Substitutions in a minibinder against a Streptomyces HD domain protein

The target, an HD domain-containing protein from Streptomyces (possibly one domain of it): MRSYLFGCALFDLRSVPYDRELAFVAAVLHDLGLVEAYRTPTERFEVDGADAARRFLVGHRVPAERVEIVWDAIALHTDTGVATRKRPEIAMVSLGSGLDFSGNGLQQIPSETREEILAAFPRQGFKQDALSTILSLCRTKPLSTLMHPFAEVGRRHLPDFPVPTVEDLLLAAPFAD

The starting design, a 63-residue minibinder: MSKQEKKLIELLEVFVNSESKEELKKKLKEELGFSDNIAKYFVKSNKKSFLSVLKDFLEELKK

The predicted pose of the binder on its target:
């Protein structure tokens, strides 16, 4: 829920209109891919979460256009460079979750508002919980981190982590130099 | 159940069961201790486009 509130605060400060219900649902569902019940063996967690959210929405006859907006908001939320080029509800899930994860954009939030958000939804060991979850994904589905920012956490902390870097892929490609 | 999931469940219980914006705002402040500023972010239109989705998700979280 912090991701939703940070996203709302950022967009309200800029007076950017958005569909509040759509943003709320997308933000509520955006971390489903971190839940073991929704993990697939191979997909990156954002896609697992987006696919799980799609099943909830389709099962309740949500119009296809709105389903795809939620799918995009979740699938893209870790790629701010792409997500911020899309409609407000997609951009704000990415910006809000990115702010909660790394603090990017925190200086734009009035100090009273950020304190109120954290009082409503305390972090309570979030850094260690997030790191533990990332390491769980690296251990259980390492290839899902290929070309994904979580791979560097696996390389740092897991012995013999099997995921190549983008440089490894480039240099190992079976073409003449 | 994580502390984060417990807080989300509490929010969703209030959100899906409130019948008006006034009731929702009152419950968020009185039951969850939210400030006026924070409660406003959860106040929604009279159209609950995702109500059945949120109810289903709430039941899934409680498992």
């Amino acid at each position: 829920m912090r991701s939703y509130l940070f996203g709302c605060a950022l967009f309200d400060l800029r007076s950017v209109p958005y569909d509040r219900e759509l943003a709320f649902v997308a933000a509520v569902l955006h971390d489903l891919g971190l839940v073991e019940a929704y993990r697939t063996p191979t997909e990156r967690f954002e896609v697992d979460g987006a696919d799980a959210a799609r099943r909830f929405l389709v099962g309740h006859r949500v119009p296809a256009e709105r389903v795809e907006i939620v799918w995009d908001a979740i699938a893209l939320h870790t790629d701010t460079g792409v997500a911020t080029r899309k409609r407000p509800e997609i951009a704000m899930v990415s910006l809000g979750s990115g702010l909660d994860f790394s603090g990017n954009g925190l200086q734009q939030i009035p100090s009273e508002t950020r304190e109120e958000i954290l009082a409503a939804f305390p972090r309570q060991g979030f850094k260690q919980d997030a790191l533990s979850t990332i390491l769980s994904l690296c251990r259980t589905k390492p290839l899902s981190t290929l070309m994904h920012p979580f791979a560097e956490v696996g390389r740092r902390h897991l012995p013999d982590f099997p995921v190549p870097t983008v440089e490894d892929l480039l240099l190992a490609a079976p073409f003449a130099d | 159940m994580s502390k984060q999931e417990k807080k989300l469940i509490e929010l969703l219980e209030v959100f899906v069961n409130s019948e008006s914006k006034e009731e929702l705002k009152k419950k968020l402040k009185e039951e969850l201790g939210f400030s006026d500023n924070i409660a406003k972010y959860f106040v929604k239109s009279n159209k609950k486009s995702f109500l059945s989705v949120l109810k289903d998700f709430l039941e899934e979280l409680k498992k």

The site on the target was mostly helical. It included a nonpolar stretch around Phe24, Val25, Val28 and Leu29, with Phe56, Leu57 and His60 nearby, and a patch around Leu5, Ile117 and the loop residue Phe121. Arg20, Glu21, Arg66 and Glu116 contributed charges. All structures and binding outcomes here were computed, and none was measured. Each variant was made from the best design so far and compared with it.

The first variant changed binder Leu11 to Val and Val53 to Gln, and was predicted to be strongly deleterious. Leu11, in helix 1, had rested against target Met1 and Phe121, whereas the shorter valine only grazed Phe121. In helix 4, Gln53 kept target His60 but lost Leu57. Both substitutions gave up nonpolar contact, so either could have been responsible.

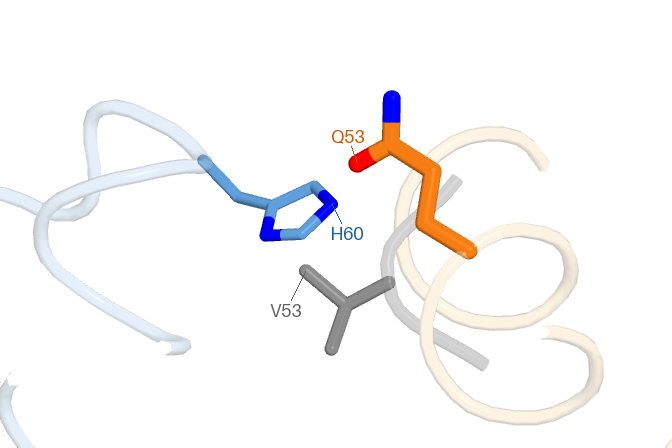
Val53 to Gln beside target His60, with the old binder overlaid on the new pose, the old side chain gray, the new one orange and the target blue. The close-ups each come from a single predicted structure, whose polar contacts are dashed; a bond that most other predictions lack is treated as absent in the text.

Phe42 to Pro with Phe57 to Leu was heavily disfavored by the calculation. No reliable complex emerged. Binder Phe42, in helix 3, had contacted target Tyr4, Leu5, Phe24 and Phe121, while binder Phe57, in helix 4, had covered target Val28, Leu29, Leu32 and Phe56. Proline removes the ring and lacks the amide hydrogen a helix needs, making it a plausible culprit.

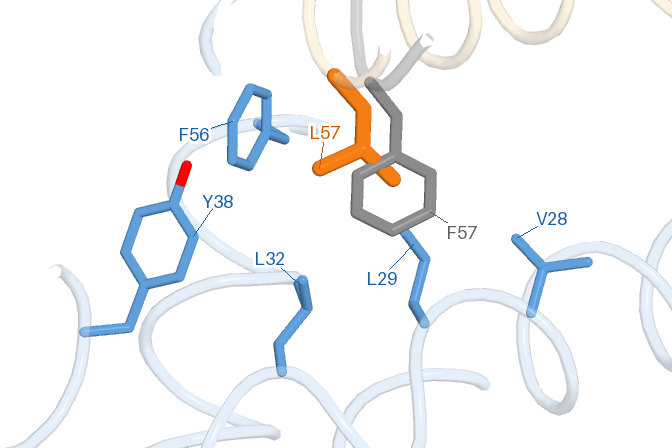
Phe57 to Leu, with target Val28, Leu29, Leu32, Tyr38 and Phe56.

Pairing Lys3 to Asn with Phe57 to Leu was predicted to be neutral. Asn3 stayed against target Gln124 and added a hydrogen bond to it. The new leucine held target Leu29 and Phe56 but no longer reached Val28 or Leu32. A smaller hydrophobe thus seemed tolerable here, which pointed to proline as the previous variant's main problem. The starting design stayed in place.

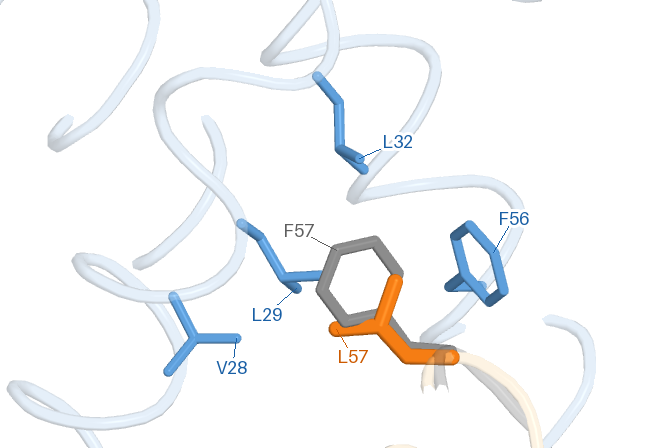
Phe57 to Leu among target Val28, Leu29, Leu32 and Phe56.

For Lys44 to Arg plus Leu54 to Arg, the prediction was sharply deleterious. The binder could not be placed with confidence. Its Lys44, in helix 3, had made no consistent target contact, but its Leu54, in helix 4, had lain against target Phe24. Forcing a charge onto that nonpolar surface was the likelier cause, although neither substitution was tried alone.

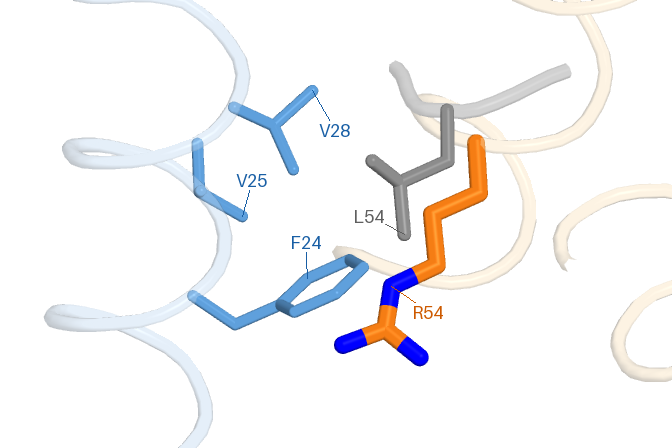
Leu54 to Arg near target Phe24, Val25 and Val28.

Ile38 to Tyr together with Phe50 to Met was strongly disfavored. Binder Phe50, in the loop before helix 4, had sat among target Glu21, Leu22, Val25, Leu57, Val62 and Arg66. Methionine gained a backbone hydrogen bond to Glu21 but lost Leu22, Leu57 and Val62, suggesting that it filled the pocket less well. The tyrosine, in helix 3, retained target Glu116 and Ile117, though neighboring binder Asn37 lost its hydrogen bond to Glu116.

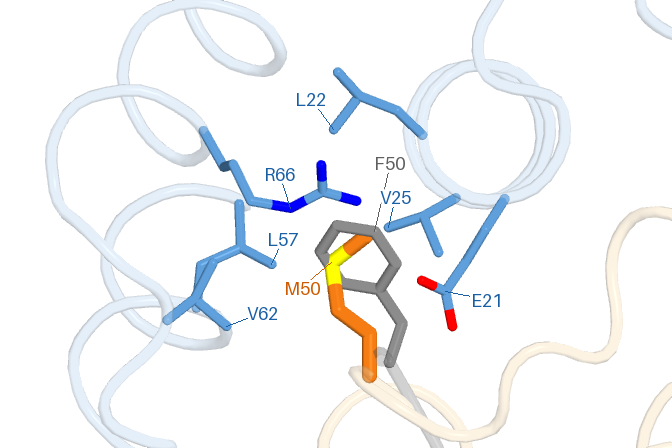
Phe50 to Met, with target Glu21, Leu22, Val25, Leu57, Val62 and Arg66.

Ser52 to Pro came out neutral in the calculation and was not kept. The serine's hydrogen bond to target His60 disappeared, but proline still touched that ring. Position 52 lay at the beginning of binder helix 4, where proline is usually easier to accommodate than in mid-helix.

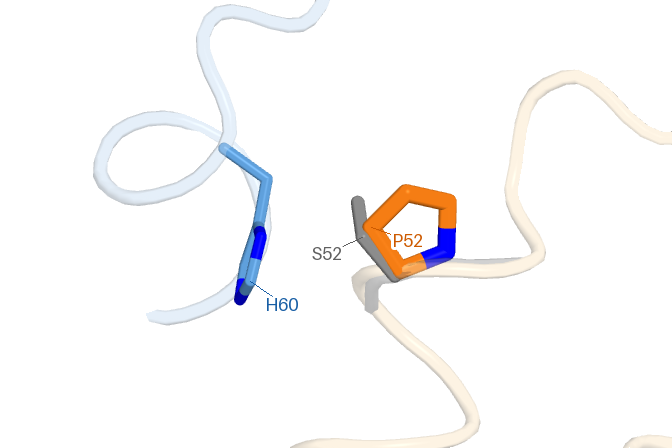
Ser52 to Pro next to target His60.

Lys3 to Gln with Glu60 to Tyr was likewise predicted to be neutral, leaving the best design so far unchanged. Binder Gln3 remained against target Gln124. Near the end of helix 4, binder Tyr60 gave up the glutamate's hydrogen bond to target Tyr38 while staying in contact with Tyr38 and Phe56. That bond appeared dispensable, at least in this combination.

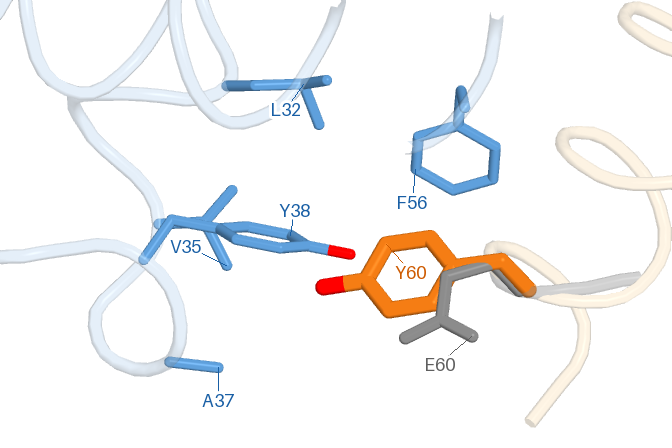
Glu60 to Tyr, with target Leu32, Val35, Ala37, Tyr38 and Phe56.

Changing Phe34 to Leu and Ile38 to Tyr was predicted to be highly deleterious. Leu34, in the loop before helix 3, kept the phenylalanine's partners, target Ala120 and Phe121. The tyrosine even added hydrogen bonds to target Glu116 and the Thr113 backbone. However, binder Ser35 and Asn37 lost their contacts with Glu116, and binder Phe42 left target Phe121. Both variants with tyrosine at 38 lost the Asn37 bond, hinting that the ring crowded this corner, but it was never tested alone.

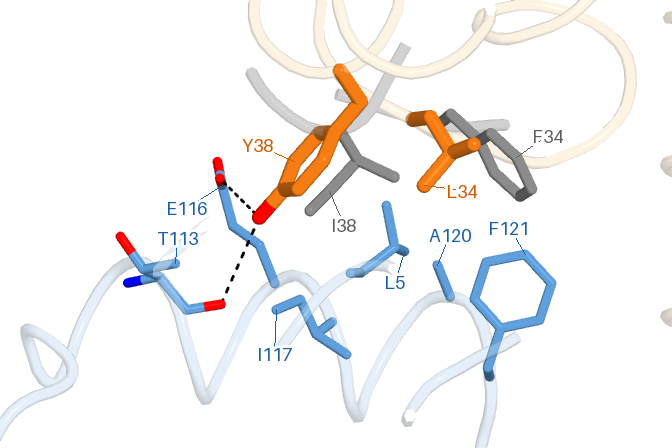
Ile38 to Tyr and Phe34 to Leu, with target Leu5, Thr113, Glu116, Ile117, Ala120 and Phe121.

Phe34 to Tyr was predicted to be beneficial and became the best design so far. The ring still lay against target Ala120 and Phe121, while binder Tyr41 lost a backbone hydrogen bond to target Tyr4. These contacts did not explain the gain. Tyrosine may have suited this loop by preserving aromatic packing while offering a hydroxyl to water.

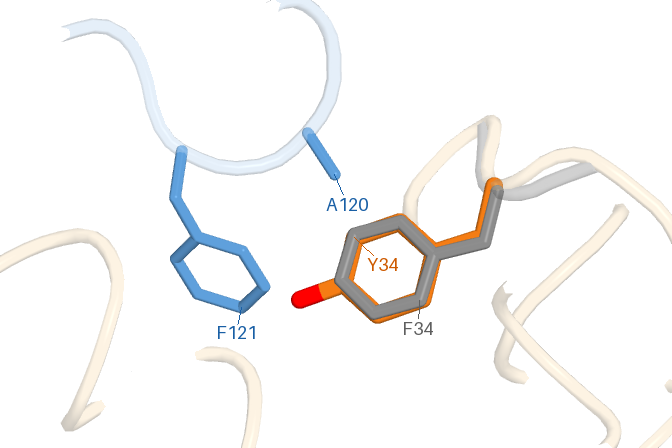
Phe34 to Tyr against target Ala120 and Phe121.

On that background, Phe42 to Tyr was disfavored by the calculation. The new ring kept target Tyr4, Leu5, Phe24 and Phe121, so lost contacts were not the explanation. In such nonpolar surroundings, the hydroxyl may have been buried without a partner, a costly arrangement for a polar group.

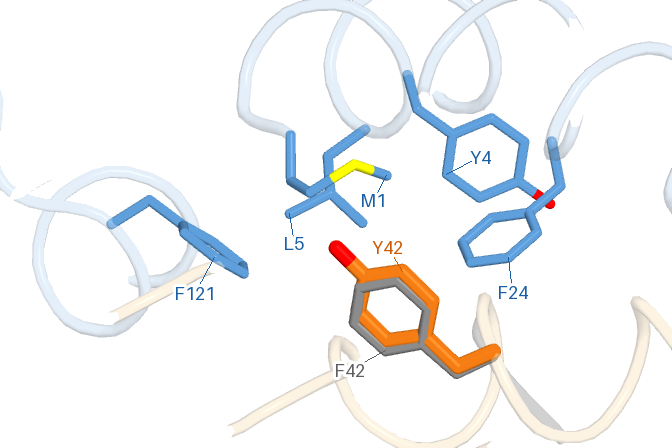
Phe42 to Tyr among target Met1, Tyr4, Leu5, Phe24 and Phe121.

Leu54 to Glu with Asp56 to Asn was predicted to be severely deleterious. No dependable binding pose was found. Binder Asp56 had touched target Phe56 and hydrogen bonded to His60, roles that asparagine could in principle fill. Charges of both signs at binder position 54 had now accompanied a lost pose, suggesting that target Phe24 needed a hydrophobic neighbor, though both variants carried a second substitution.

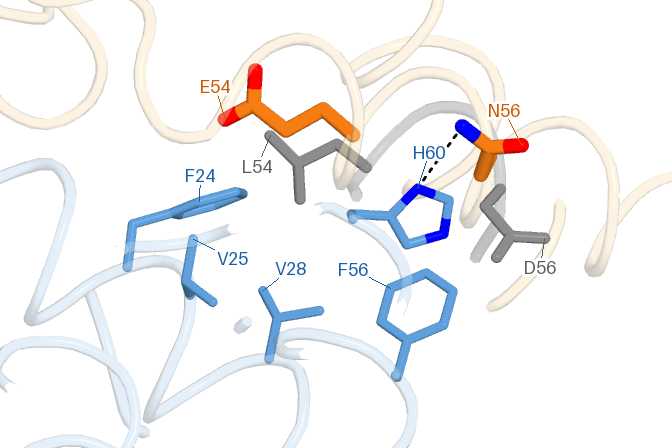
Asp56 to Asn and Leu54 to Glu, with target Phe24, Val25, Val28, Phe56 and His60.

The calculation strongly disfavored Val53 to Tyr. The valine had fitted against target Leu57 and His60, whereas tyrosine traded Leu57 for Val62. Binder Lys48 and Ser49 lost their backbone hydrogen bonds to target Glu21, and binder Phe50 lost Leu22. The larger side chain probably displaced the neighboring loop.

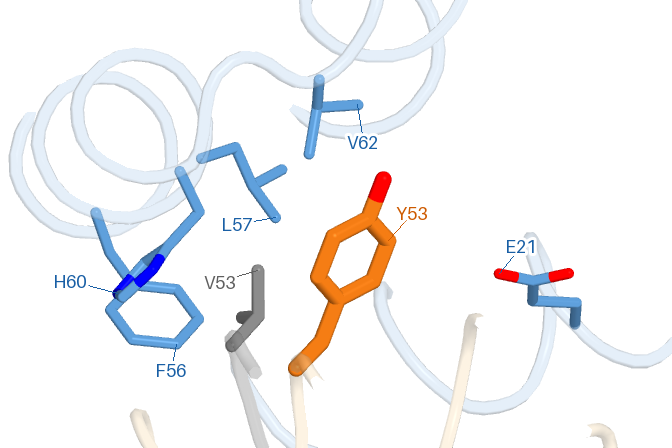
Val53 to Tyr, with target Glu21, Phe56, Leu57, His60 and Val62.

Combining Ile38 to Leu with Val53 to Tyr was also predicted to be very deleterious. Leu38 moved from target Glu116 and Ile117 to Leu5. Tyr53 now reached target Val25, Phe56, Leu57, His60 and Val62, yet the same backbone bonds to Glu21 were lost. Wider contact apparently did not compensate for a disturbed loop. Since the tyrosine was heavily disfavored alone, little could be concluded about the leucine.

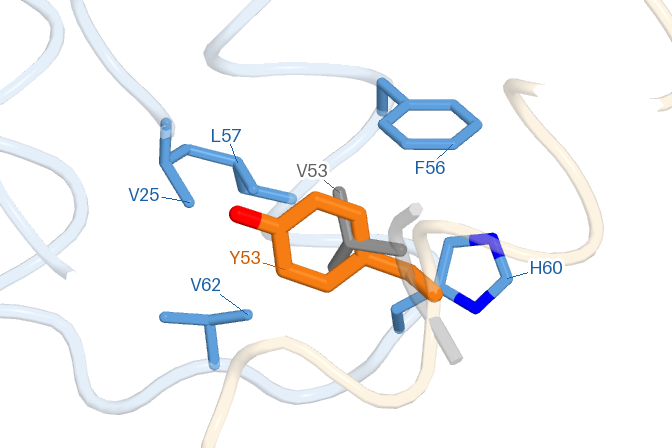
Val53 to Tyr among target Val25, Phe56, Leu57, His60 and Val62.

Lys44 to Asp was predicted to be neutral and was not carried forward. In the best design so far, binder Lys44 lay against target Arg20, bringing like charges together. Aspartate kept the contact and removed that repulsion, but with no evident benefit, perhaps because water already screened the charges.

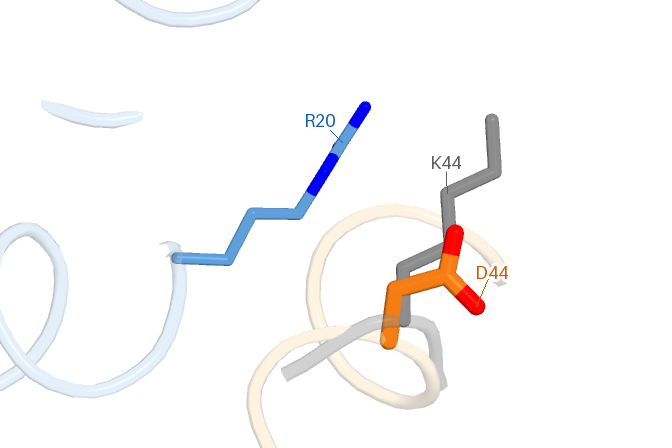
Lys44 to Asp beside target Arg20.

Ser45 to Ala with Asn46 to Tyr was favored by the calculation, and both joined Tyr34 in the best design so far. Binder Ser45 had hydrogen bonded to target Tyr4, while alanine instead nestled against Arg20 and Phe24. In the following loop, Asn46 had touched target Glu21, but Tyr46 found no lasting partner. Binder Ile38 gained target Leu5, and binder Tyr41 gained hydrogen bonds to target Tyr4 and Asp12, although those also appeared in the preceding neutral variant. Alanine's helix preference and nonpolar methyl offered a plausible explanation, but the two substitutions were not separated.

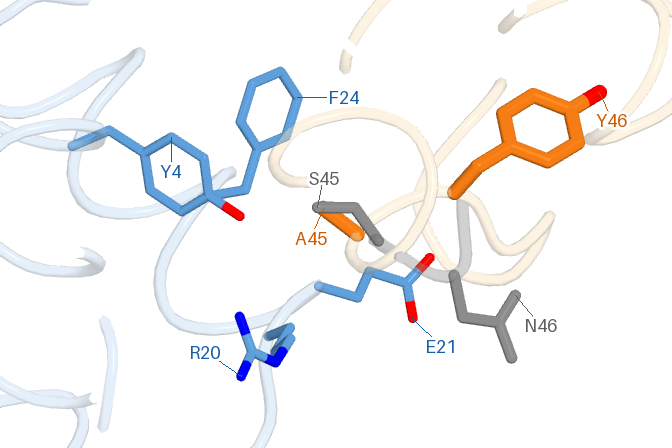
Ser45 to Ala and Asn46 to Tyr, with target Tyr4, Arg20, Glu21 and Phe24.

Phe50 to Lys was predicted to be strongly deleterious. Lysine still touched target Glu21 but abandoned Leu22, Val25, Leu57 and Val62, and brought its positive charge close to Arg66. Binder Ser49 also lost its hydrogen bonds to Glu21. As with methionine, a flexible chain seemed a poor replacement for the ring in this pocket.

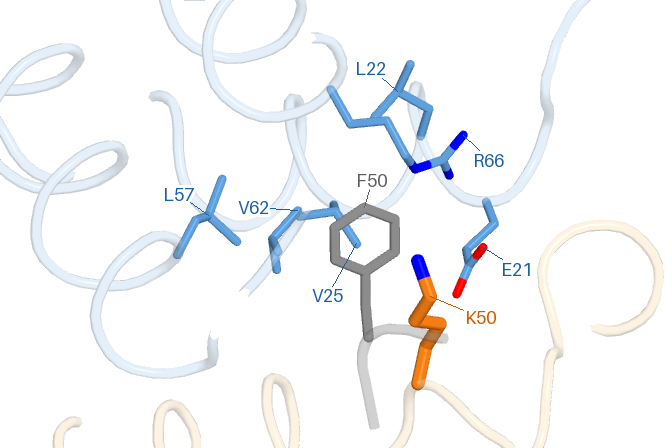
Phe50 to Lys, with target Glu21, Leu22, Val25, Leu57, Val62 and Arg66.

The best design overall carried Phe34 to Tyr, Ser45 to Ala and Asn46 to Tyr. It had a confidently modelled interface and was predicted to improve on the start.

Its sequence: MSKQEKKLIELLEVFVNSESKEELKKKLKEELGYSDNIAKYFVKAYKKSFLSVLKDFLEELKK

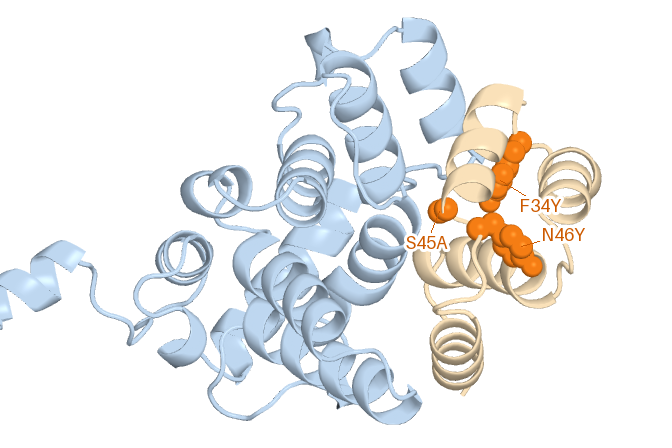
The whole final complex, with the target pale blue, the binder pale orange and the side chains that differ from the start as orange spheres.

Overall, the predictions favored a hydrophobic center on the binder: Phe50 in the pocket by target Leu22, Val25 and Val62, Phe42 against target Leu5, Phe24 and Phe121, and compact Val53 by target Leu57 and His60. Tyrosine was preferred to phenylalanine at binder position 34. Paired substitutions gave less certain support for Leu11, Ile38, Leu54 and Ala45 with Tyr46, while binder positions 3, 44, 52, 57 and 60 accepted the alternatives in the neutral variants. The calculations argued against charge at 50 and probably 54, a hydroxyl or probably proline at 42, and bulk at 53 and possibly 38. They also favored keeping the binder loop around Ser49 hydrogen bonded to target Glu21.